The nanobody described here covers a surface of RPABC2, a subunit shared by RNA polymerases I, II and III, that consists of a loop, the start of the following helix, part of a strand and residues near the C-terminus.

Target sequence: GEDDDDGGNDVDFGDCNDDEKDLFQVLTPLKEQQPNKERITTPFLTKYERARVLGTRALQISMCAPVMVQLEGQTDPLLIAFKELKAGKIPMIVRRHLPDGTFEDWGIDELIVTE

Starting nanobody: QVQLVETGGGLVQPGGSLRLSCTASGFTLSDYITNWVRQAPGKGLEWLSGISGIGGIIYYADSVKGRFTISRDNAKNTLYLQMNSLQPDDTAVYFCARESDYISDSPFGYWGQGTQVTVSS

Here is the predicted structure of the unmutated complex.
């Protein structure tokens, strides 16, 4: 029925539950599989990588992850993620897989963001 | 459809120079990151240089900095690599590559067929 009391819309950050401690683990490479120390791919953040980083970060923010920039009245998780990216504050690693089955890890702060 | 076609490879003596060209079709070079990458015989890929779409920001691998120069002519939709002071270790197939804008685990989504550069005395 229409009287569904959704208990208020839970999309605001006041309802966020910060039980998810995996944000810190997402930033940490796996210890038992080592990324290549000599990186051979482009230092630029690509359009696809940018879209993935922003989407993932926006989801994290919507689930009450700590925000790394001043909000200035913004509540849209995607816009917040974009502000973080421009400030170089997104605490994420981009993993690039190579054809030989190896991979490279690049911190967002190591990549050149041109958009 | 996106296409990249490399030209300008050939045989050159050590210390020589060569200019590679990459003509793009199906997209505008100034909208995408484009790169030069090479593969020496029996070795993996090695990124050499790239230029951003907007802003024209250029970056080089340490192995070629000072010897190679990337440039772009937007009117001809063509990417260039000027290679100076070539040595036998620069012998490779040279590719231009455009960044991925689709779902991909690789930062390079589109490649040309490559052009052979051979440096020998």

Residues are numbered sequentially along each chain, without an antibody numbering scheme. The binder's framework Trp47 lies along target Ile40 to Pro43, CDR1 meets Thr42, Phe44 and Lys47, and CDR2 covers Phe44, Ile112 and Thr114. CDR3 spans the target from Thr41 to Tyr48 and reaches Arg96 and His97. All structures and binding outcomes that follow are computational predictions rather than measurements.

The first mutant changes Ser52 to Thr in CDR2, where the serine rests against target Thr114. Modeling suggests that the binder loses much of its affinity. No reliable binding mode emerges, so it is only an inference that the added methyl group crowds the site. The starting design remains the baseline, which changes only when a mutant improves on it.

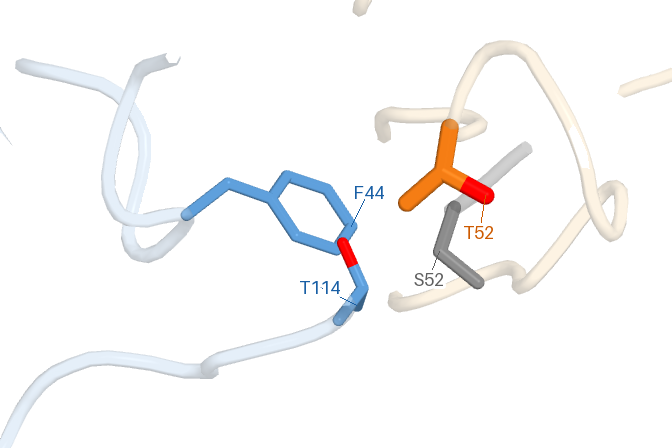
Ser52 to Thr beside target Phe44 and Thr114, with the old side chain gray, the new one orange and target residues blue. The close-ups each come from a single predicted structure, whose polar contacts are dashed; a bond that most other predictions lack is treated as absent in the text.

In CDR3, Phe108 lies against target Thr41 and Thr42. If Phe108 is changed to His, binding is likely to be poorer. The mutant cannot be placed with confidence, but its smaller, more polar ring may cover the threonines less well.

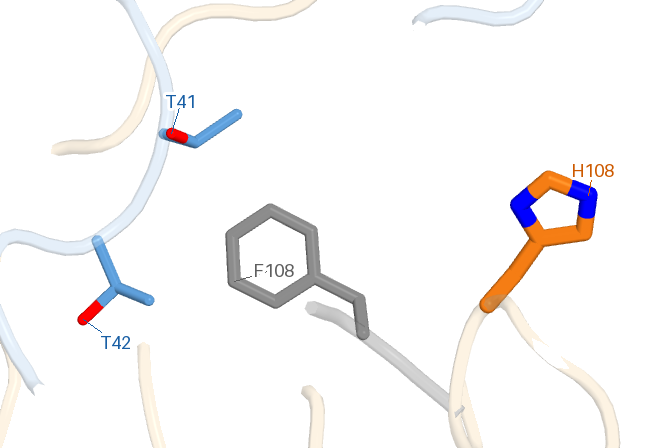
Phe108 to His, overlaid on the baseline pose, with target Thr41 and Thr42.

Gly50 to Arg puts a long, charged side chain at a CDR2 position that only grazes target Phe44. The substitution leaves the nanobody a far weaker binder in the prediction. Its position on the target is uncertain, and there may simply be no room for arginine here.

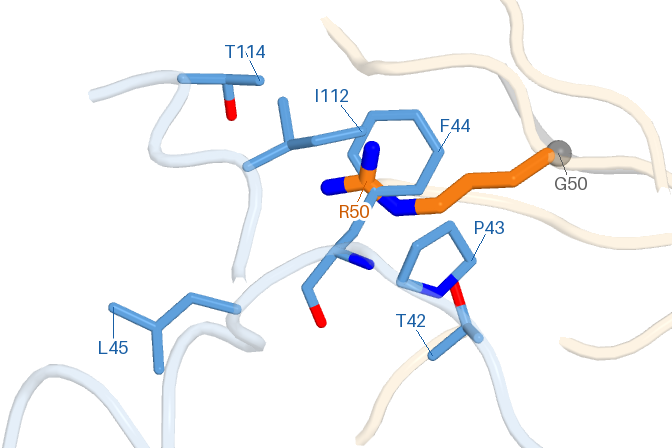
Gly50 to Arg, overlaid on the baseline pose, near target Thr42, Phe44 and Ile112.

Phe108 to Tyr adds a hydroxyl to the ring that contacts target Thr41 and Thr42. Modeling suggests a large gain in affinity. Tyr108 keeps both contacts and forms a hydrogen bond to the backbone of Thr42, which probably explains the gain, since the hydroxyl is the only chemical difference. This mutant becomes the baseline.

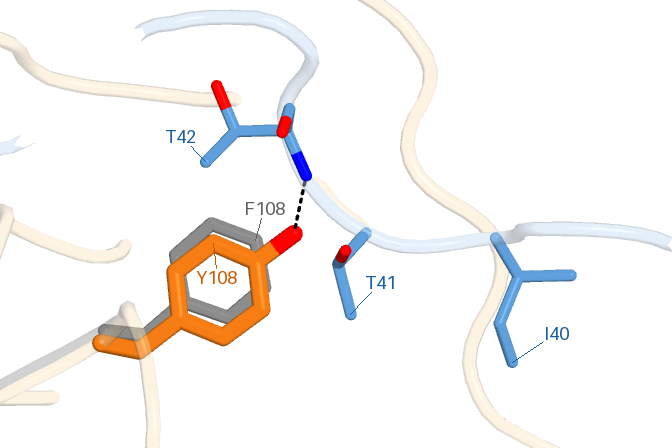
Phe108 to Tyr with target Ile40, Thr41 and Thr42.

Ile33 of CDR1 makes a hydrophobic contact with target Phe44. If Ile33 is changed to Trp, binding is expected to be far poorer. The model finds no dependable arrangement of the complex, possibly because the indole is too large for the space beside Phe44.

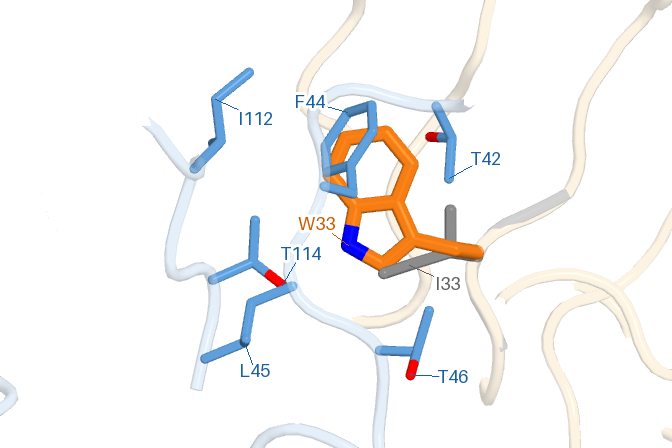
Ile33 to Trp, overlaid on the baseline pose, near target Phe44, Leu45 and Thr46.

The next mutant combines Gly50 to Arg with Ser52 to Arg, at positions that respectively brush target Phe44 and contact Thr114. The pair leaves a far weaker predicted binder, with no well-defined pose. Arg50 is already unfavorable alone, so the result says little about Arg52.

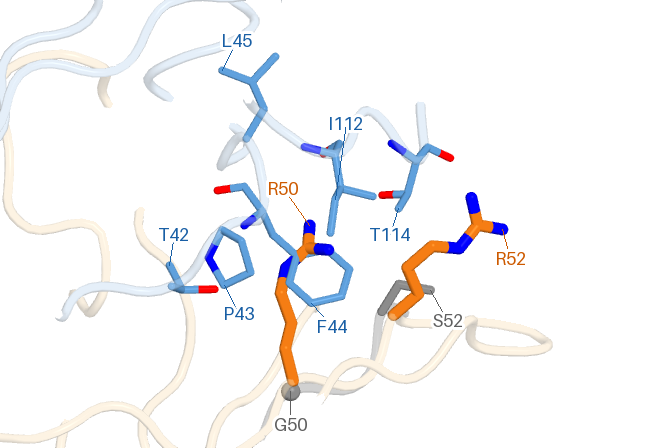
Gly50 to Arg and Ser52 to Arg, overlaid on the baseline pose, near target Phe44, Ile112 and Thr114.

Tyr108 to Arg replaces the ring that lies on target Thr41 and Thr42 and bonds to the latter's backbone. Modeling suggests that the binder loses a great deal of affinity, and its placement becomes unreliable. Arginine can donate hydrogen bonds, but its flexible, charged chain presumably cannot reproduce the fit of the phenol.

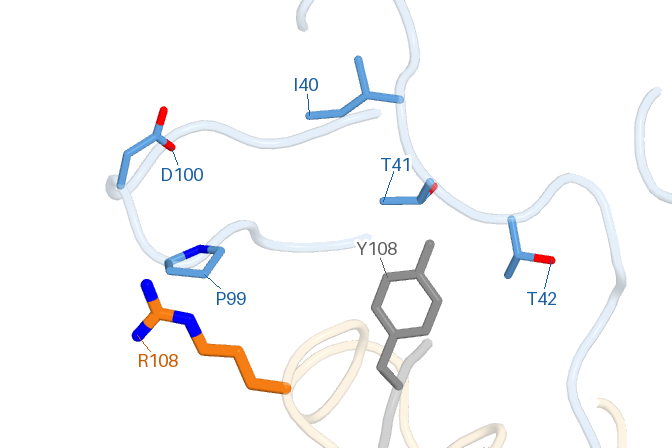
Tyr108 to Arg, overlaid on the baseline pose, near target Thr41, Thr42 and Pro99.

Ser52 to Lys and Tyr59 to Met together alter the CDR2 residues that touch target Thr114 and, in the tyrosine's case, Phe44 and Ile112. If both are made, binding is predicted to be much poorer. Yet Lys52 contacts Phe44 and hydrogen bonds to Thr114, while Met59 meets Pro43, Phe44 and Ile112. These contacts do not explain the loss, and neither substitution can be singled out.

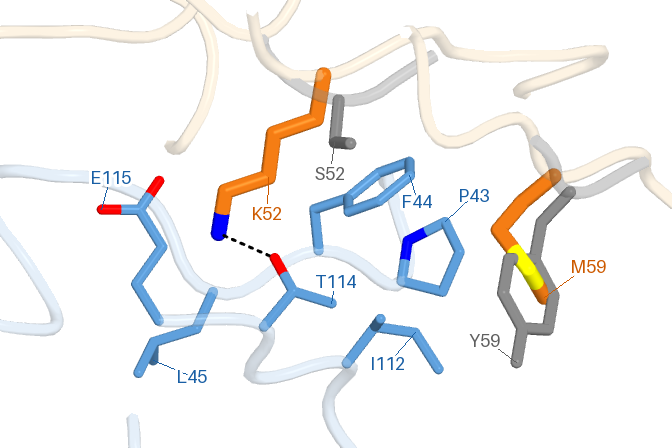
Ser52 to Lys and Tyr59 to Met near target Pro43, Phe44, Ile112 and Thr114.

Asn35 to Arg lengthens a CDR1 side chain that hydrogen bonds to target Thr42. It leaves the nanobody a much weaker binder in the model, without a trustworthy pose. The short amide probably suits a spacing that arginine overshoots.

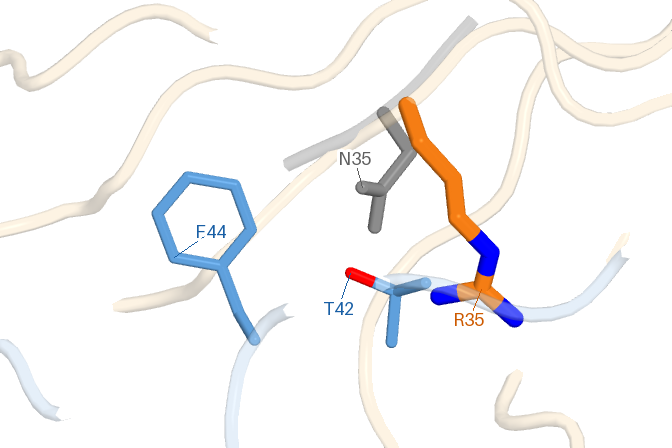
Asn35 to Arg with target Thr42 and Phe44.

Ser100 to Ala removes a hydroxyl from a CDR3 residue in marginal contact with target Thr46, Lys47 and Tyr48. Modeling suggests that the binder gains affinity. Ala100 forms a main-chain hydrogen bond with the backbone of Tyr48. Because the side chain takes no part in that bond, alanine may act by letting the loop settle against the start of the helix. Ala100 joins Tyr108 in the baseline.

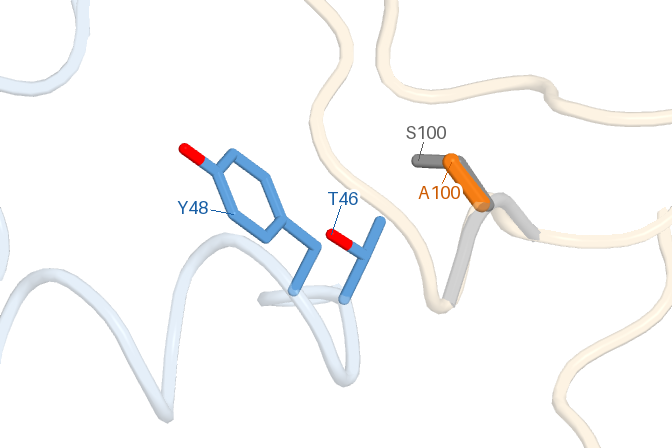
Ser100 to Ala with target Thr46 and Tyr48.

Tyr108 to Leu puts an aliphatic side chain where the tyrosine covers target Thr41 and bonds to Thr42. If this substitution is made, binding is likely to be far poorer. No convincing complex is predicted, which suggests that hydrophobicity cannot stand in for the flat ring and its hydroxyl.

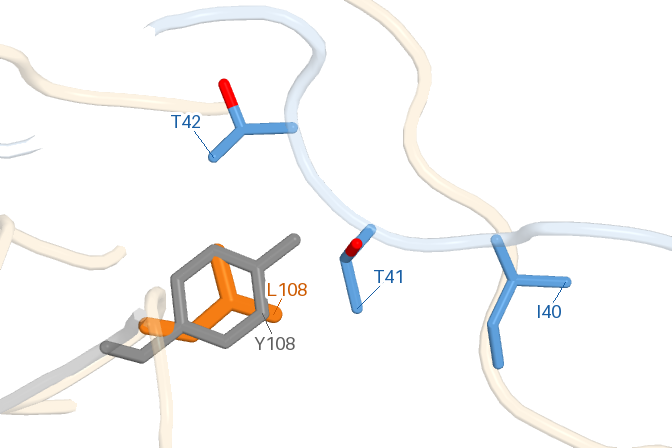
Tyr108 to Leu with target Ile40, Thr41 and Thr42.

Another mutant pairs Gly50 to Met, at the edge of target Phe44, with Asp105 to Phe, where the aspartate lies against target His97 and shares a backbone hydrogen bond with it. Together they leave a far weaker predicted binder whose orientation is unresolved. Crowding at position 50 would agree with the arginine mutants, although Phe105 may also contribute.

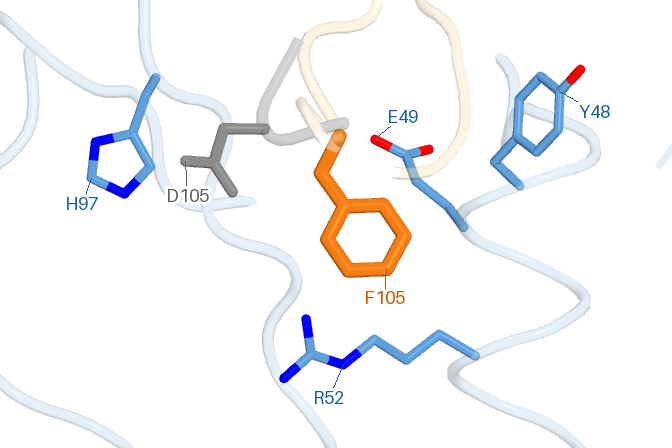
Asp105 to Phe with target Tyr48, Glu49, Arg52 and His97.

Ile33 to Leu and Tyr108 to Asn change both a contact with target Phe44 and the ring bonded to Thr42. Modeling suggests a large loss of affinity. Leu33 still touches Phe44, but Asn108 makes no lasting contact. Elsewhere in CDR3, Ile103 leaves target Tyr48 and Asp105 leaves His97, while Tyr102 picks up target Ala51. This pattern suggests that the loop shifts without Tyr108, although the two substitutions are not tested separately.

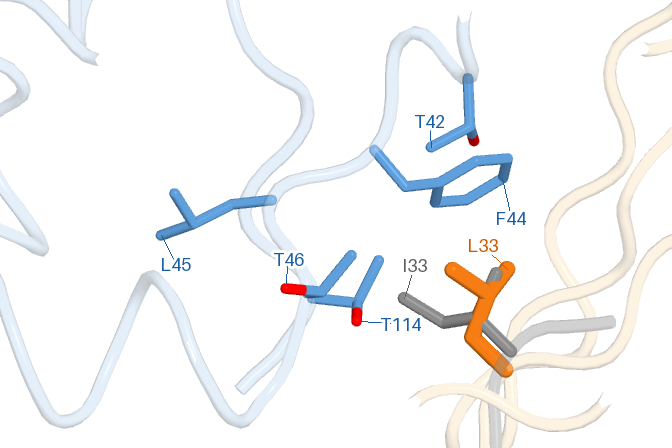
Ile33 to Leu near target Thr42, Phe44 and Thr46.

Tyr102 to Met and Ile103 to Pro alter neighbors in CDR3, the first skimming target Tyr48 and the second packed against it. The pair leaves the nanobody a stronger binder in the prediction. Met102 remains peripheral and Pro103 still rests on Tyr48, so the contacts offer no explanation. Proline may stiffen the loop in a favorable shape, but the gain belongs to the pair, and both enter the baseline.

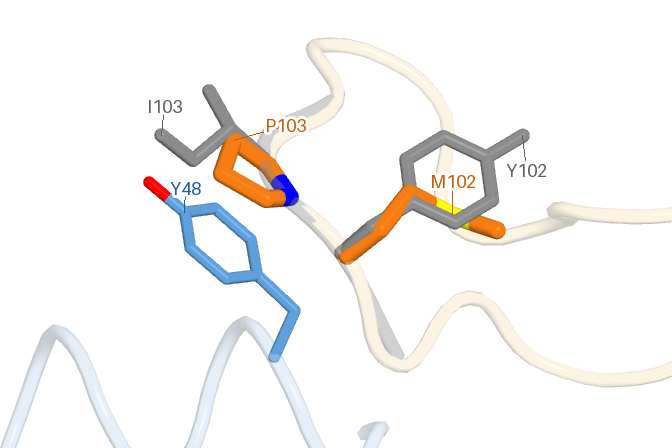
Tyr102 to Met and Ile103 to Pro with target Tyr48.

Ile51 of CDR2 has only glancing contact with target Phe44. If Ile51 is changed to Leu, binding is expected to be comparable. Leucine is just as marginal to the interface, which probably explains why the exchange matters little. The baseline keeps Ile51.

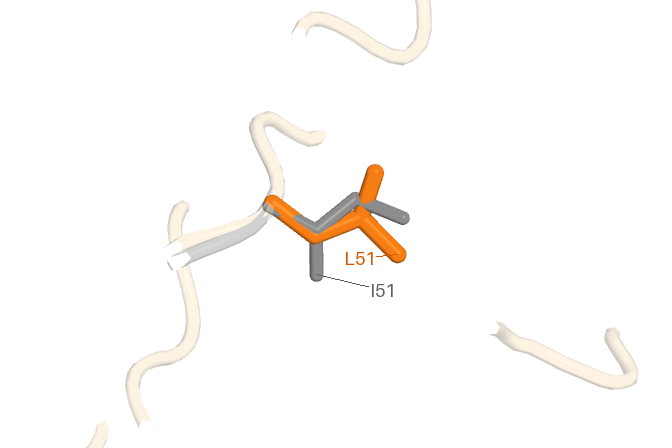
Ile51 to Leu, with no target residue close enough to be drawn.

Pro103 to Val and Asp105 to Leu replace the residues that meet target Tyr48 and His97, respectively. They leave a weaker predicted binder. Both contacts persist, as does the backbone hydrogen bond to His97, so the cause is not evident. Lost proline rigidity and lost charge are both plausible.

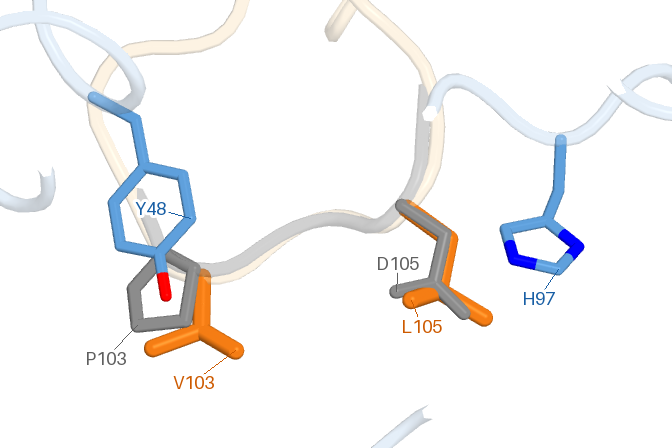
Pro103 to Val and Asp105 to Leu with target Tyr48 and His97.

Tyr108 to Phe removes the hydroxyl from a residue that now rests on target Thr42 and bonds to its backbone. Modeling suggests that affinity falls sharply. Phe108 contacts Thr41 and Thr42 but cannot form the hydrogen bond, supporting the inference that this bond still matters in the altered CDR3.

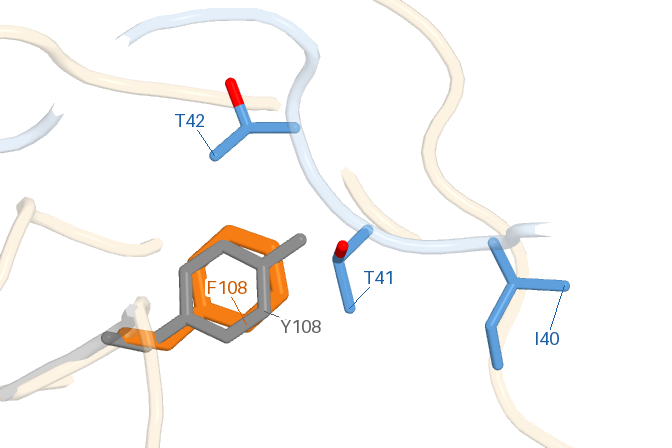
Tyr108 to Phe with target Ile40, Thr41 and Thr42.

Tyr108 to Asp exchanges the same ring on target Thr42 for a short carboxylate. If this substitution is made, binding is predicted to be far poorer. Asp108 holds no stable contact, binder Asp105 loses both its packing and its hydrogen bond with target His97, and binder Pro107 parts from Thr41. The tyrosine thus appears to hold the neighboring stretch of CDR3 in place.

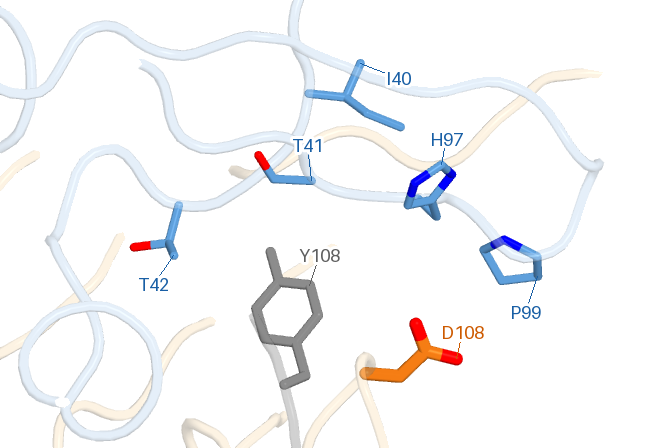
Tyr108 to Asp near target Thr41, Thr42 and His97.

The best design of the series carries Ser100 to Ala, Tyr102 to Met, Ile103 to Pro and Phe108 to Tyr. It is predicted to bind far better than the starting nanobody, and its interface is modeled with confidence.

Final nanobody: QVQLVETGGGLVQPGGSLRLSCTASGFTLSDYITNWVRQAPGKGLEWLSGISGIGGIIYYADSVKGRFTISRDNAKNTLYLQMNSLQPDDTAVYFCAREADMPSDSPYGYWGQGTQVTVSS

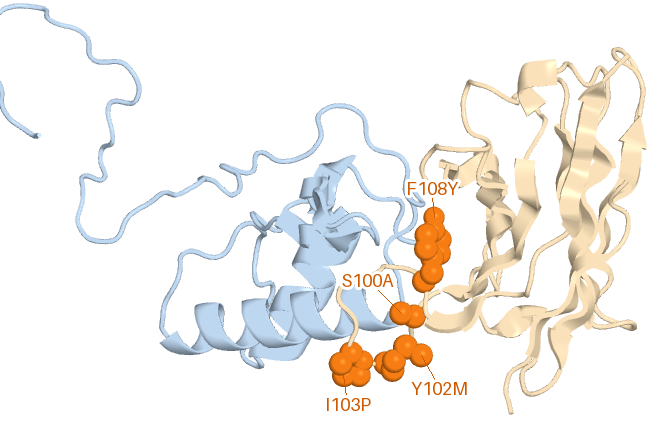
The final complex, with the target pale blue, the binder pale orange and the side chains that differ from the start as orange spheres.

The predictions favor a binder that follows the target from Ile40 to Tyr48 and combines close packing with hydrogen bonds to its backbone. The clearest preference is for tyrosine at binder position 108, with its ring on Thr42 and its hydroxyl reaching the main chain; Phe, Leu, Arg and Asp all fall far short, and His ranks below Phe. Binder Trp47, Asp31, Glu99 and Ala100 add further hydrogen bonds along this stretch. Near target Tyr48, the favored residues are a small Ala100 and the Met102 and Pro103 pair, while Asp105 and Pro107 extend the interface to the strand at His97 and Arg96.

Around target Thr42, Phe44, Ile112 and Thr114, the predictions favor keeping the binder's short, polar Asn35, its small Gly50 and Ser52, and the hydrophobic contacts of Ile33 and Tyr59, although Tyr59 is varied only as part of a pair. They disfavor added bulk at positions 33, 35, 50 and 52, whether a long, charged side chain, a large ring or, at position 52, a single extra methyl group.